# Fitting a nanobody to a nucleotidyltransferase domain

The target, a nucleotidyltransferase domain-containing protein from Alphaproteobacteria, presents a loop of aspartates, alanines and proline beside an arginine-bearing helix. The binder, a nanobody, covers this patch. All binding effects described here, like the structures, are computed rather than measured.

Target: MTTGSVPPELLDAIVEYFRPLRVILFGSAARGDAGPDSDIDLLVILDDAAPPEKLTLAAGYHSRRSYHRATDVIPCRETVFRRKSRIVGTLAYTAAREGRVVYERR

Starting binder: QVQLQESGGGLVQPGGSLRLSCAASGSISSFIALGWYRQPPGKQREWVATISRSGNTNYADSVKGRFAISRDNAKNTVYLQMNDLKPEDTAVYYCNASDDDKPSWGQGTQVTVSS

Predicted starting complex, target first:
């Protein structure tokens, strides 16, 4: 498993908070190594039974509260990801096509 | 939008058991997640348990080992078996059904645990 252009402390915080099945880096950082000033877009794939409070935008902000760069942390149930990854125009479609898995459970 | 109706609440002594039911007006098999929440007196609603379409379950720490969520797709019903009840479990219990965007909520059933 590669972390690519994701700072290790950010990824560790996300994994600790969400306990995800997988984390996918997408967007401009996924297409090339991001510098310190690049936006970071992460899709956090959760078990369908995940606590609902972890499926909110507020949860995304809480997971990265100590990290100051522009970062989008977007949680998503696994089934939602699977369904939307087949729909052109969705974040899931973009992440499935051009994203990089930077964390996978086990 | 599916209609959800809870039942099975009541007054019970500490250490007792109750089984809550949530009857749906339509199929529950397509929802990604089904769950139970509760609202204690004077407090905000809090999550209790979730069961996924594939049968995976998750519980709030306060109820792990005492509560069990289950589902019966043929009867379009979700259950919450509550064992070893404590006064802190007193609340209105709500059933929830989740899809991508639109949660459906029941009207609630009162559970009171008191000696």
């Amino acid at each position: 498993m590669t972390t690519g252009s994701v700072p290790p402390e950010l990824l560790d915080a996300i994994v600790e908070y969400f306990r995800p099945l997988r984390v996918i880096l997408f967007g401009s950082a996924a297409r090339g190594d991001a510098g310190p000033d690049s936006d970071i877009d992460l899709l956090v794939i959760l078990d369908d039974a995940a606590p609902p409070e972890k499926l909110t935008l507020a949860a995304g902000y809480h997971s990265r509260r100590s990290y100051h760069r522009a970062t989008d942390v977007i949680p998503c149930r696994e089934t939602v990801f699977r369904r939307k990854s087949r729909i052109v125009g969705t974040l899931a479609y973009t992440a499935a096509r051009e994203g990089r898995v930077v964390y996978e459970r086990r | 939008q599916v209609q959800l109706q809870e039942s099975g609440g009541g007054l019970v002594q500490p250490g007792g058991s109750l089984r809550l039911s949530c009857a749906a007006s339509g199929s529950i098999s397509s929802f990604i997640a089904l769950g139970w929440y509760r609202q204690p007196p004077g407090k905000q609603r809090e999550w209790v348990a979730t069961i996924s379409r594939s049968g995976n379950t998750n519980y709030a720490d306060s109820v792990k080992g005492r509560f069990a969520i289950s589902r019966d797709n043929a009867k379009n019903t979700v259950y919450l078996q509550m064992n070893d009840l404590k006064p802190e479990d007193t609340a209105v219990y709500y059933c929830n059904a989740s899809d991508d965007d639109k949660p459906s909520w029941g009207q609630g059933t009162q559970v009171t645990v008191s000696s």

Numbering is sequential along each chain, without an antibody scheme. Along the target loop, binder N56 hydrogen-bonds to D47, while binder W47, T50, S52 and N58 cover the stretch from D48 to P52. Binder I32 spans loop and helix, and binder D100 forms a salt bridge with target R83.

Each variant is built on the template, meaning the best design so far.

## Around the helix and the loop

With R53K and D100I included, the binder is predicted to fall far short of the template. Lysine keeps the positive charge that R53 holds near target R83, while isoleucine cannot form D100's salt bridge. No reliable pose emerges, and neither replacement is kept.

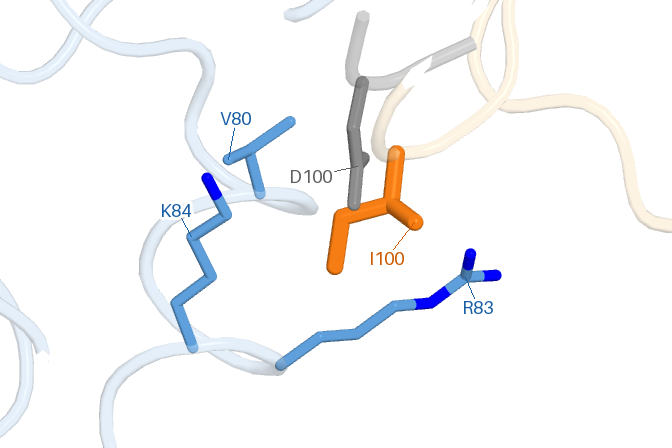
D100I beside target V80, R83 and K84, with the old side chain gray, the new one orange and target residues blue. Each close-up shows one of several predicted models, with close polar atoms joined by dashes; the text follows the consensus of the predictions, so the two can differ.

D99N and D100E on the binder: predicted binding is down against the template. In CDR3, D99 only grazes target R83, and asparagine removes its charge. Glutamate keeps the charge at 100 but adds a carbon, which may misalign the salt bridge. The pose is uncertain, and the template stands.

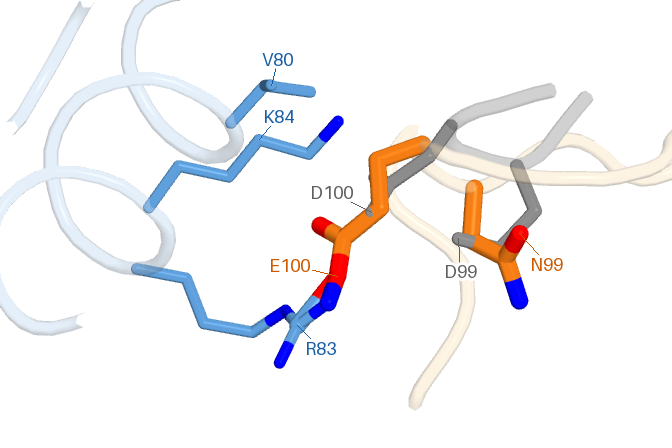
D99N and D100E near target V80, R83 and K84.

I32V with N58R likely makes a far looser binder than the template. Valine shortens a CDR1 side chain that rests on target D48, T79 and R83. Arginine adds length and charge where N58 meets target A49 and P51. Either could explain the unsettled pose.

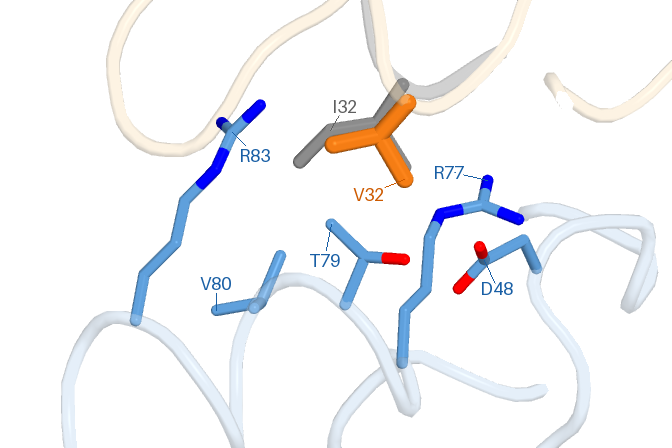
I32V among target D48, T79 and R83.

As long as it carries A33G and T50E, the binder is expected to trail the template badly. Glycine removes a methyl group that brushes target D48 and R77, and glutamate puts a charge where T50 touches the nonpolar target A49. The variant cannot be placed with confidence.

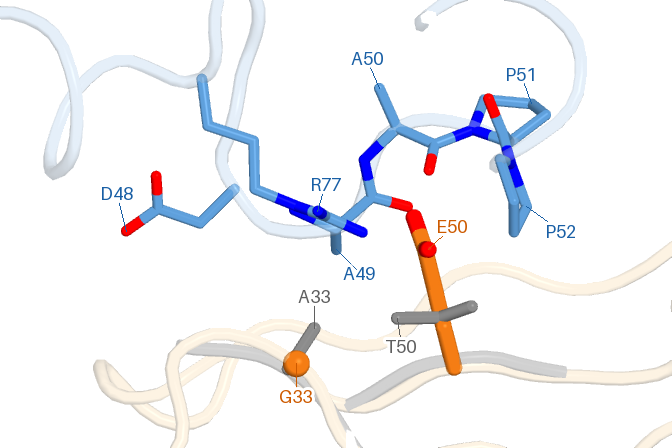
A33G and T50E laid onto the earlier pose, near target D48, A49 and R77.

S30N and D100N on the binder: computed binding drops sharply, with no dependable pose. S30 hardly reaches target R83, whereas D100 pairs with its charge, so the lost acid is the stronger suspect.

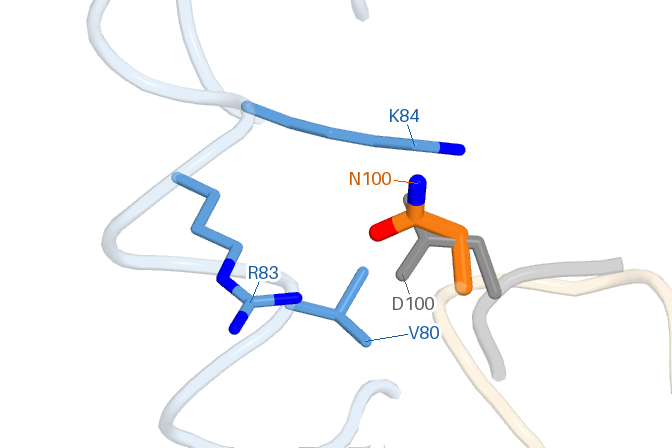
D100N beside target V80, R83 and K84.

A33W with T50Y is predicted to loosen binding greatly. Two large rings replace small side chains, one near target D48 and R77, the other on target A49. Crowding is plausible, but without a trustworthy pose neither ring can be singled out.

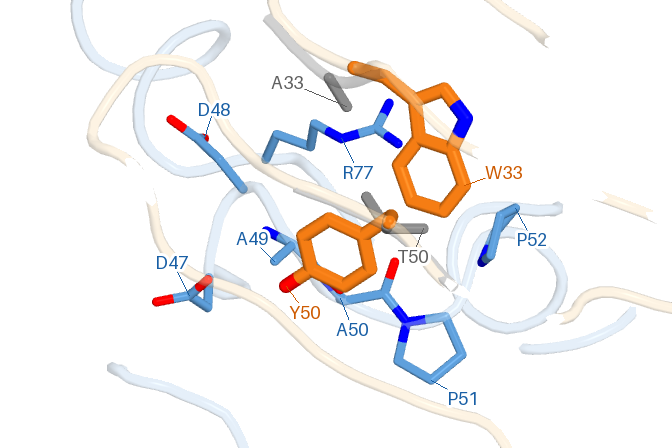
A33W and T50Y laid onto the earlier pose, along target D47 to P52 and R77.

With I32R and R53D, the binder is expected to underperform the template by a wide margin. Aspartate at 53 could in principle attract target R83, but arginine brings a new positive charge to where I32 lies against that same residue. No clear pose results, and the starting design remains the template.

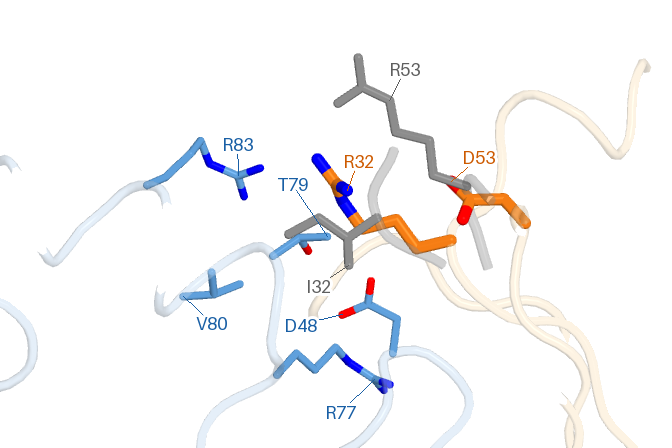
I32R and R53D near target D48, T79 and R83.

## Individual side chains across the site

N58D on the binder: modelled binding is down against the template. Aspartate resembles asparagine in shape, but adds a charge where this CDR2 residue lies on target A49 and P51. The pose is uncertain, leaving the cause open.

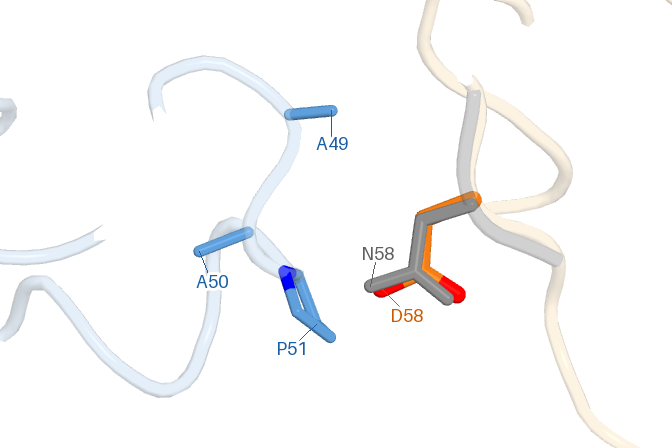
N58D beside target A49, A50 and P51.

N58K likely makes the binder much looser than the template. A long, flexible lysine may sit less neatly on target A49 and P51 than compact asparagine does, though there is no firm pose to confirm it.

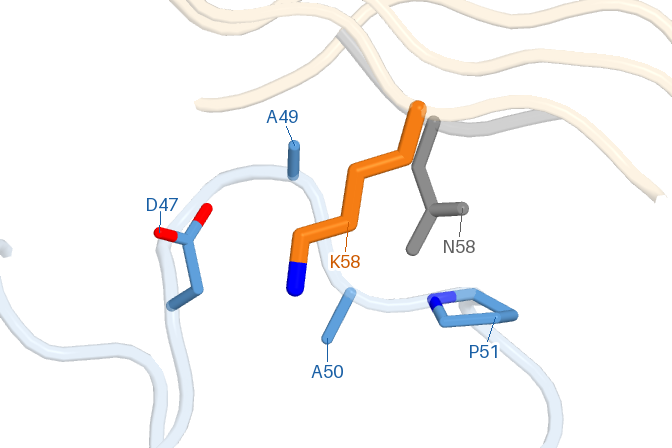
N58K near target D47, A49 and P51.

As long as I32D is included, predicted binding lags far behind the template. The variant loses the branched hydrocarbon that touches target D48, T79 and R83, and finds no convincing pose. An acid offers less packing surface and may repel target D48.

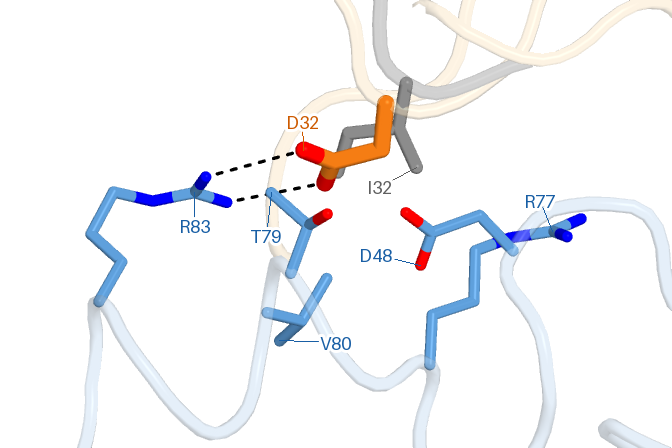
I32D among target D48, T79 and R83.

D100N alone on the binder: computed binding falls steeply, and the pose becomes unreliable. Asparagine keeps roughly the same size while removing the charge, which suggests that the salt bridge to target R83 is an anchor.

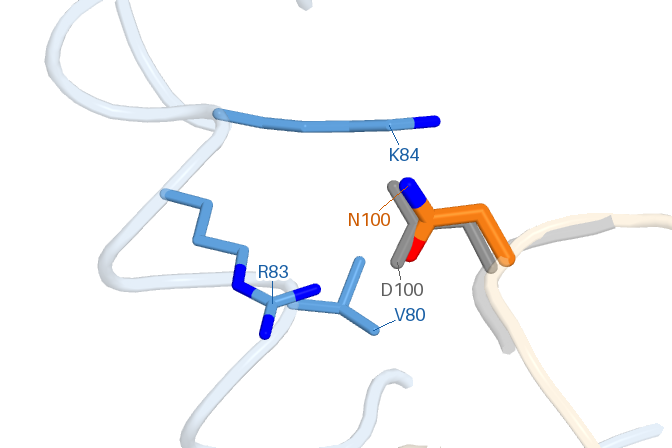
D100N laid onto the earlier pose, beside target V80, R83 and K84.

T50Y alone is predicted to make a tighter binder than the template. Tyrosine keeps threonine's contact with target A49 and also reaches target P52. Aromatic rings pack well against proline, which probably explains the gain and points to A33W as the liability in the earlier pair. T50Y joins the template.

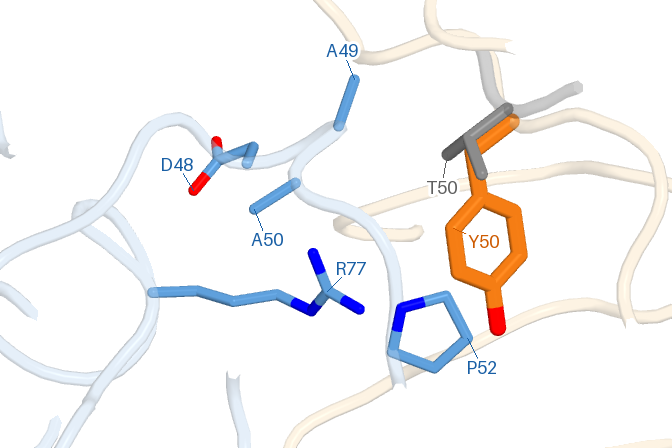
T50Y near target D48, A49 and P52.

## CDR2 and its surroundings

With I32W and S52L added, the binder is expected to underperform the template, and its pose changes. Position 32 leaves target D48 and T79 for T56, L57, I74 and P75. Position 52 leaves target D48 and A49 for F26, D41, D72 and L91. The original site may lack room for this bulkier pair, which is dropped.

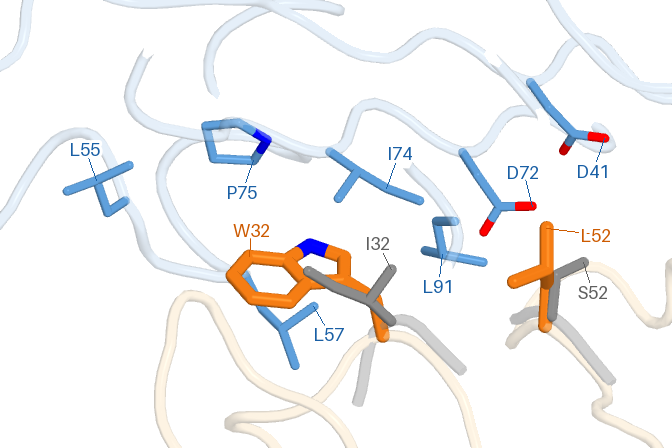
I32W and S52L near target D41, L57, I74 and L91, with the old binder laid onto the new pose.

T57V and N58R on the binder: predicted binding is far down, with no settled pose. T57 only skims target A49, but in this template N58 hydrogen-bonds to that residue's backbone and lies against both it and target P51. Again, a long positive side chain at 58 accompanies a large loss.

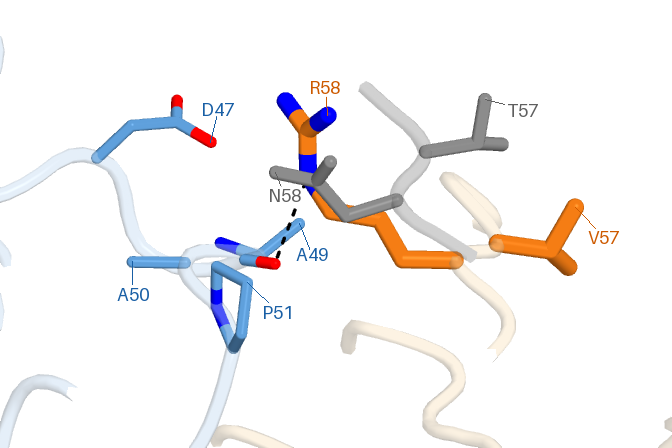
T57V and N58R near target D47, A49 and P51.

S52A with N56S tightens modelled binding relative to the template. Alanine keeps the contacts with target D48 and A49, perhaps at a lower cost in shed water because it has no hydroxyl. Serine at 56 retains the hydrogen bond to target D47, though it loses asparagine's packing there. Both replacements carry forward, their separate shares unknown.

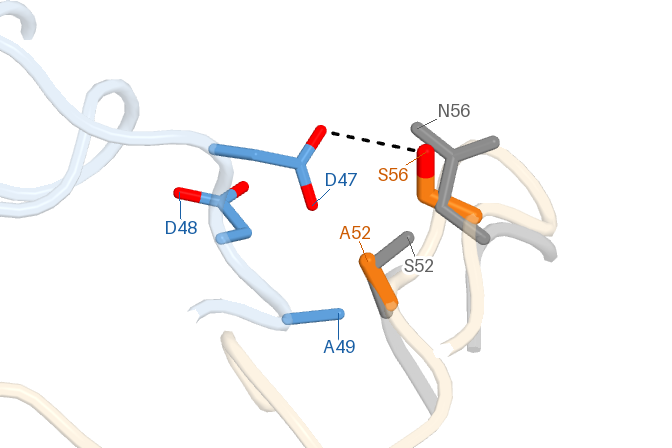
S52A and N56S beside target D47, D48 and A49.

With N58D and S98T included, the binder is predicted to outbind the template, and both are kept. D58 covers target A49 and P51 as asparagine does, and position 98 has no lasting target contact before or after. Elsewhere, binder R53 no longer sits close to target R82 and R83, which may ease repulsion. Since N58D alone sets the starting design back, the difference could come from S98T or the intervening replacements.

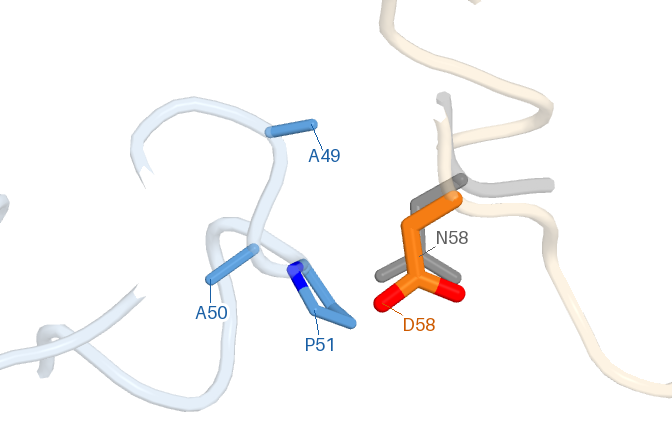
N58D beside target A49, A50 and P51.

A52S on the binder: computed binding is far below the template's. Restoring the hydroxyl where alanine rests on target D48 leaves no reliable pose. This reversal isolates position 52 and suggests that a small nonpolar side chain suits it.

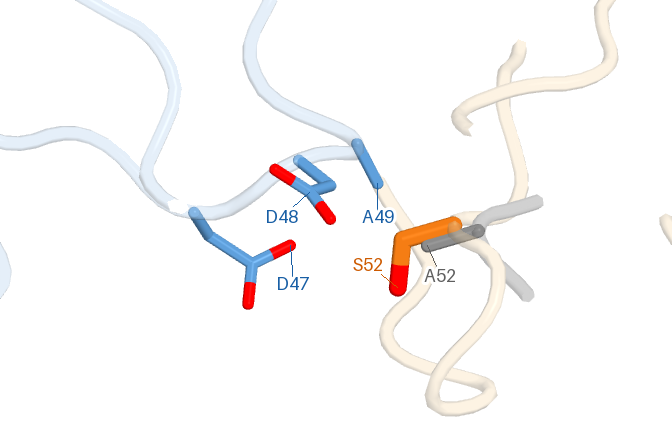
A52S laid onto the earlier pose, beside target D47, D48 and A49.

F31I with A52S likely makes a far looser binder than the template. F31 has no persistent target contact, and replacing it does not compensate for losing alanine against target D48. The pose stays uncertain, and neither replacement is kept.

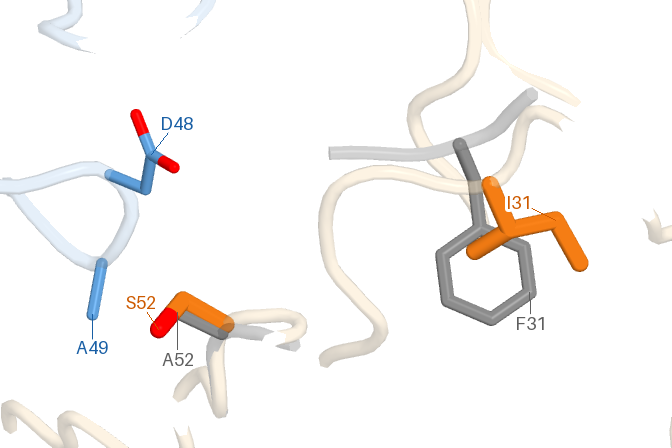
F31I and A52S laid onto the earlier pose, with target D48 and A49.

## The whole interface

The best design carries T50Y, S52A, N56S, N58D and S98T. It is predicted to bind far better than the starting design, with moderate confidence in its modelled interface.

Final binder: QVQLQESGGGLVQPGGSLRLSCAASGSISSFIALGWYRQPPGKQREWVAYIARSGSTDYADSVKGRFAISRDNAKNTVYLQMNDLKPEDTAVYYCNATDDDKPSWGQGTQVTVSS

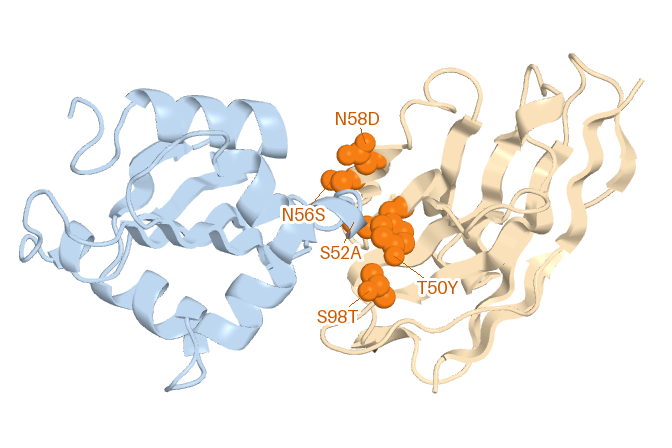
The final complex, with the target pale blue, the binder pale orange and side chains that differ from the start as orange spheres.

On the helix side, the predictions favor aspartate at binder position 100 to pair with target R83, and isoleucine at 32 against target D48 and T79. Along the loop, they favor an aromatic ring at 50 over target A49 and P52, and a small nonpolar residue at 52 against target D48. The favored design also has a hydrogen-bond donor at 56 for target D47 and a compact residue at 58 on target A49 and P51. Framework W47, never varied, covers target P51 and P52.

The predictions argue against neutralizing binder position 100, placing a charge at 32, restoring serine at 52 or putting a long positive side chain at 58. Extra bulk at 32, 33 and 52 also looks unfavorable, although that evidence comes only from paired replacements.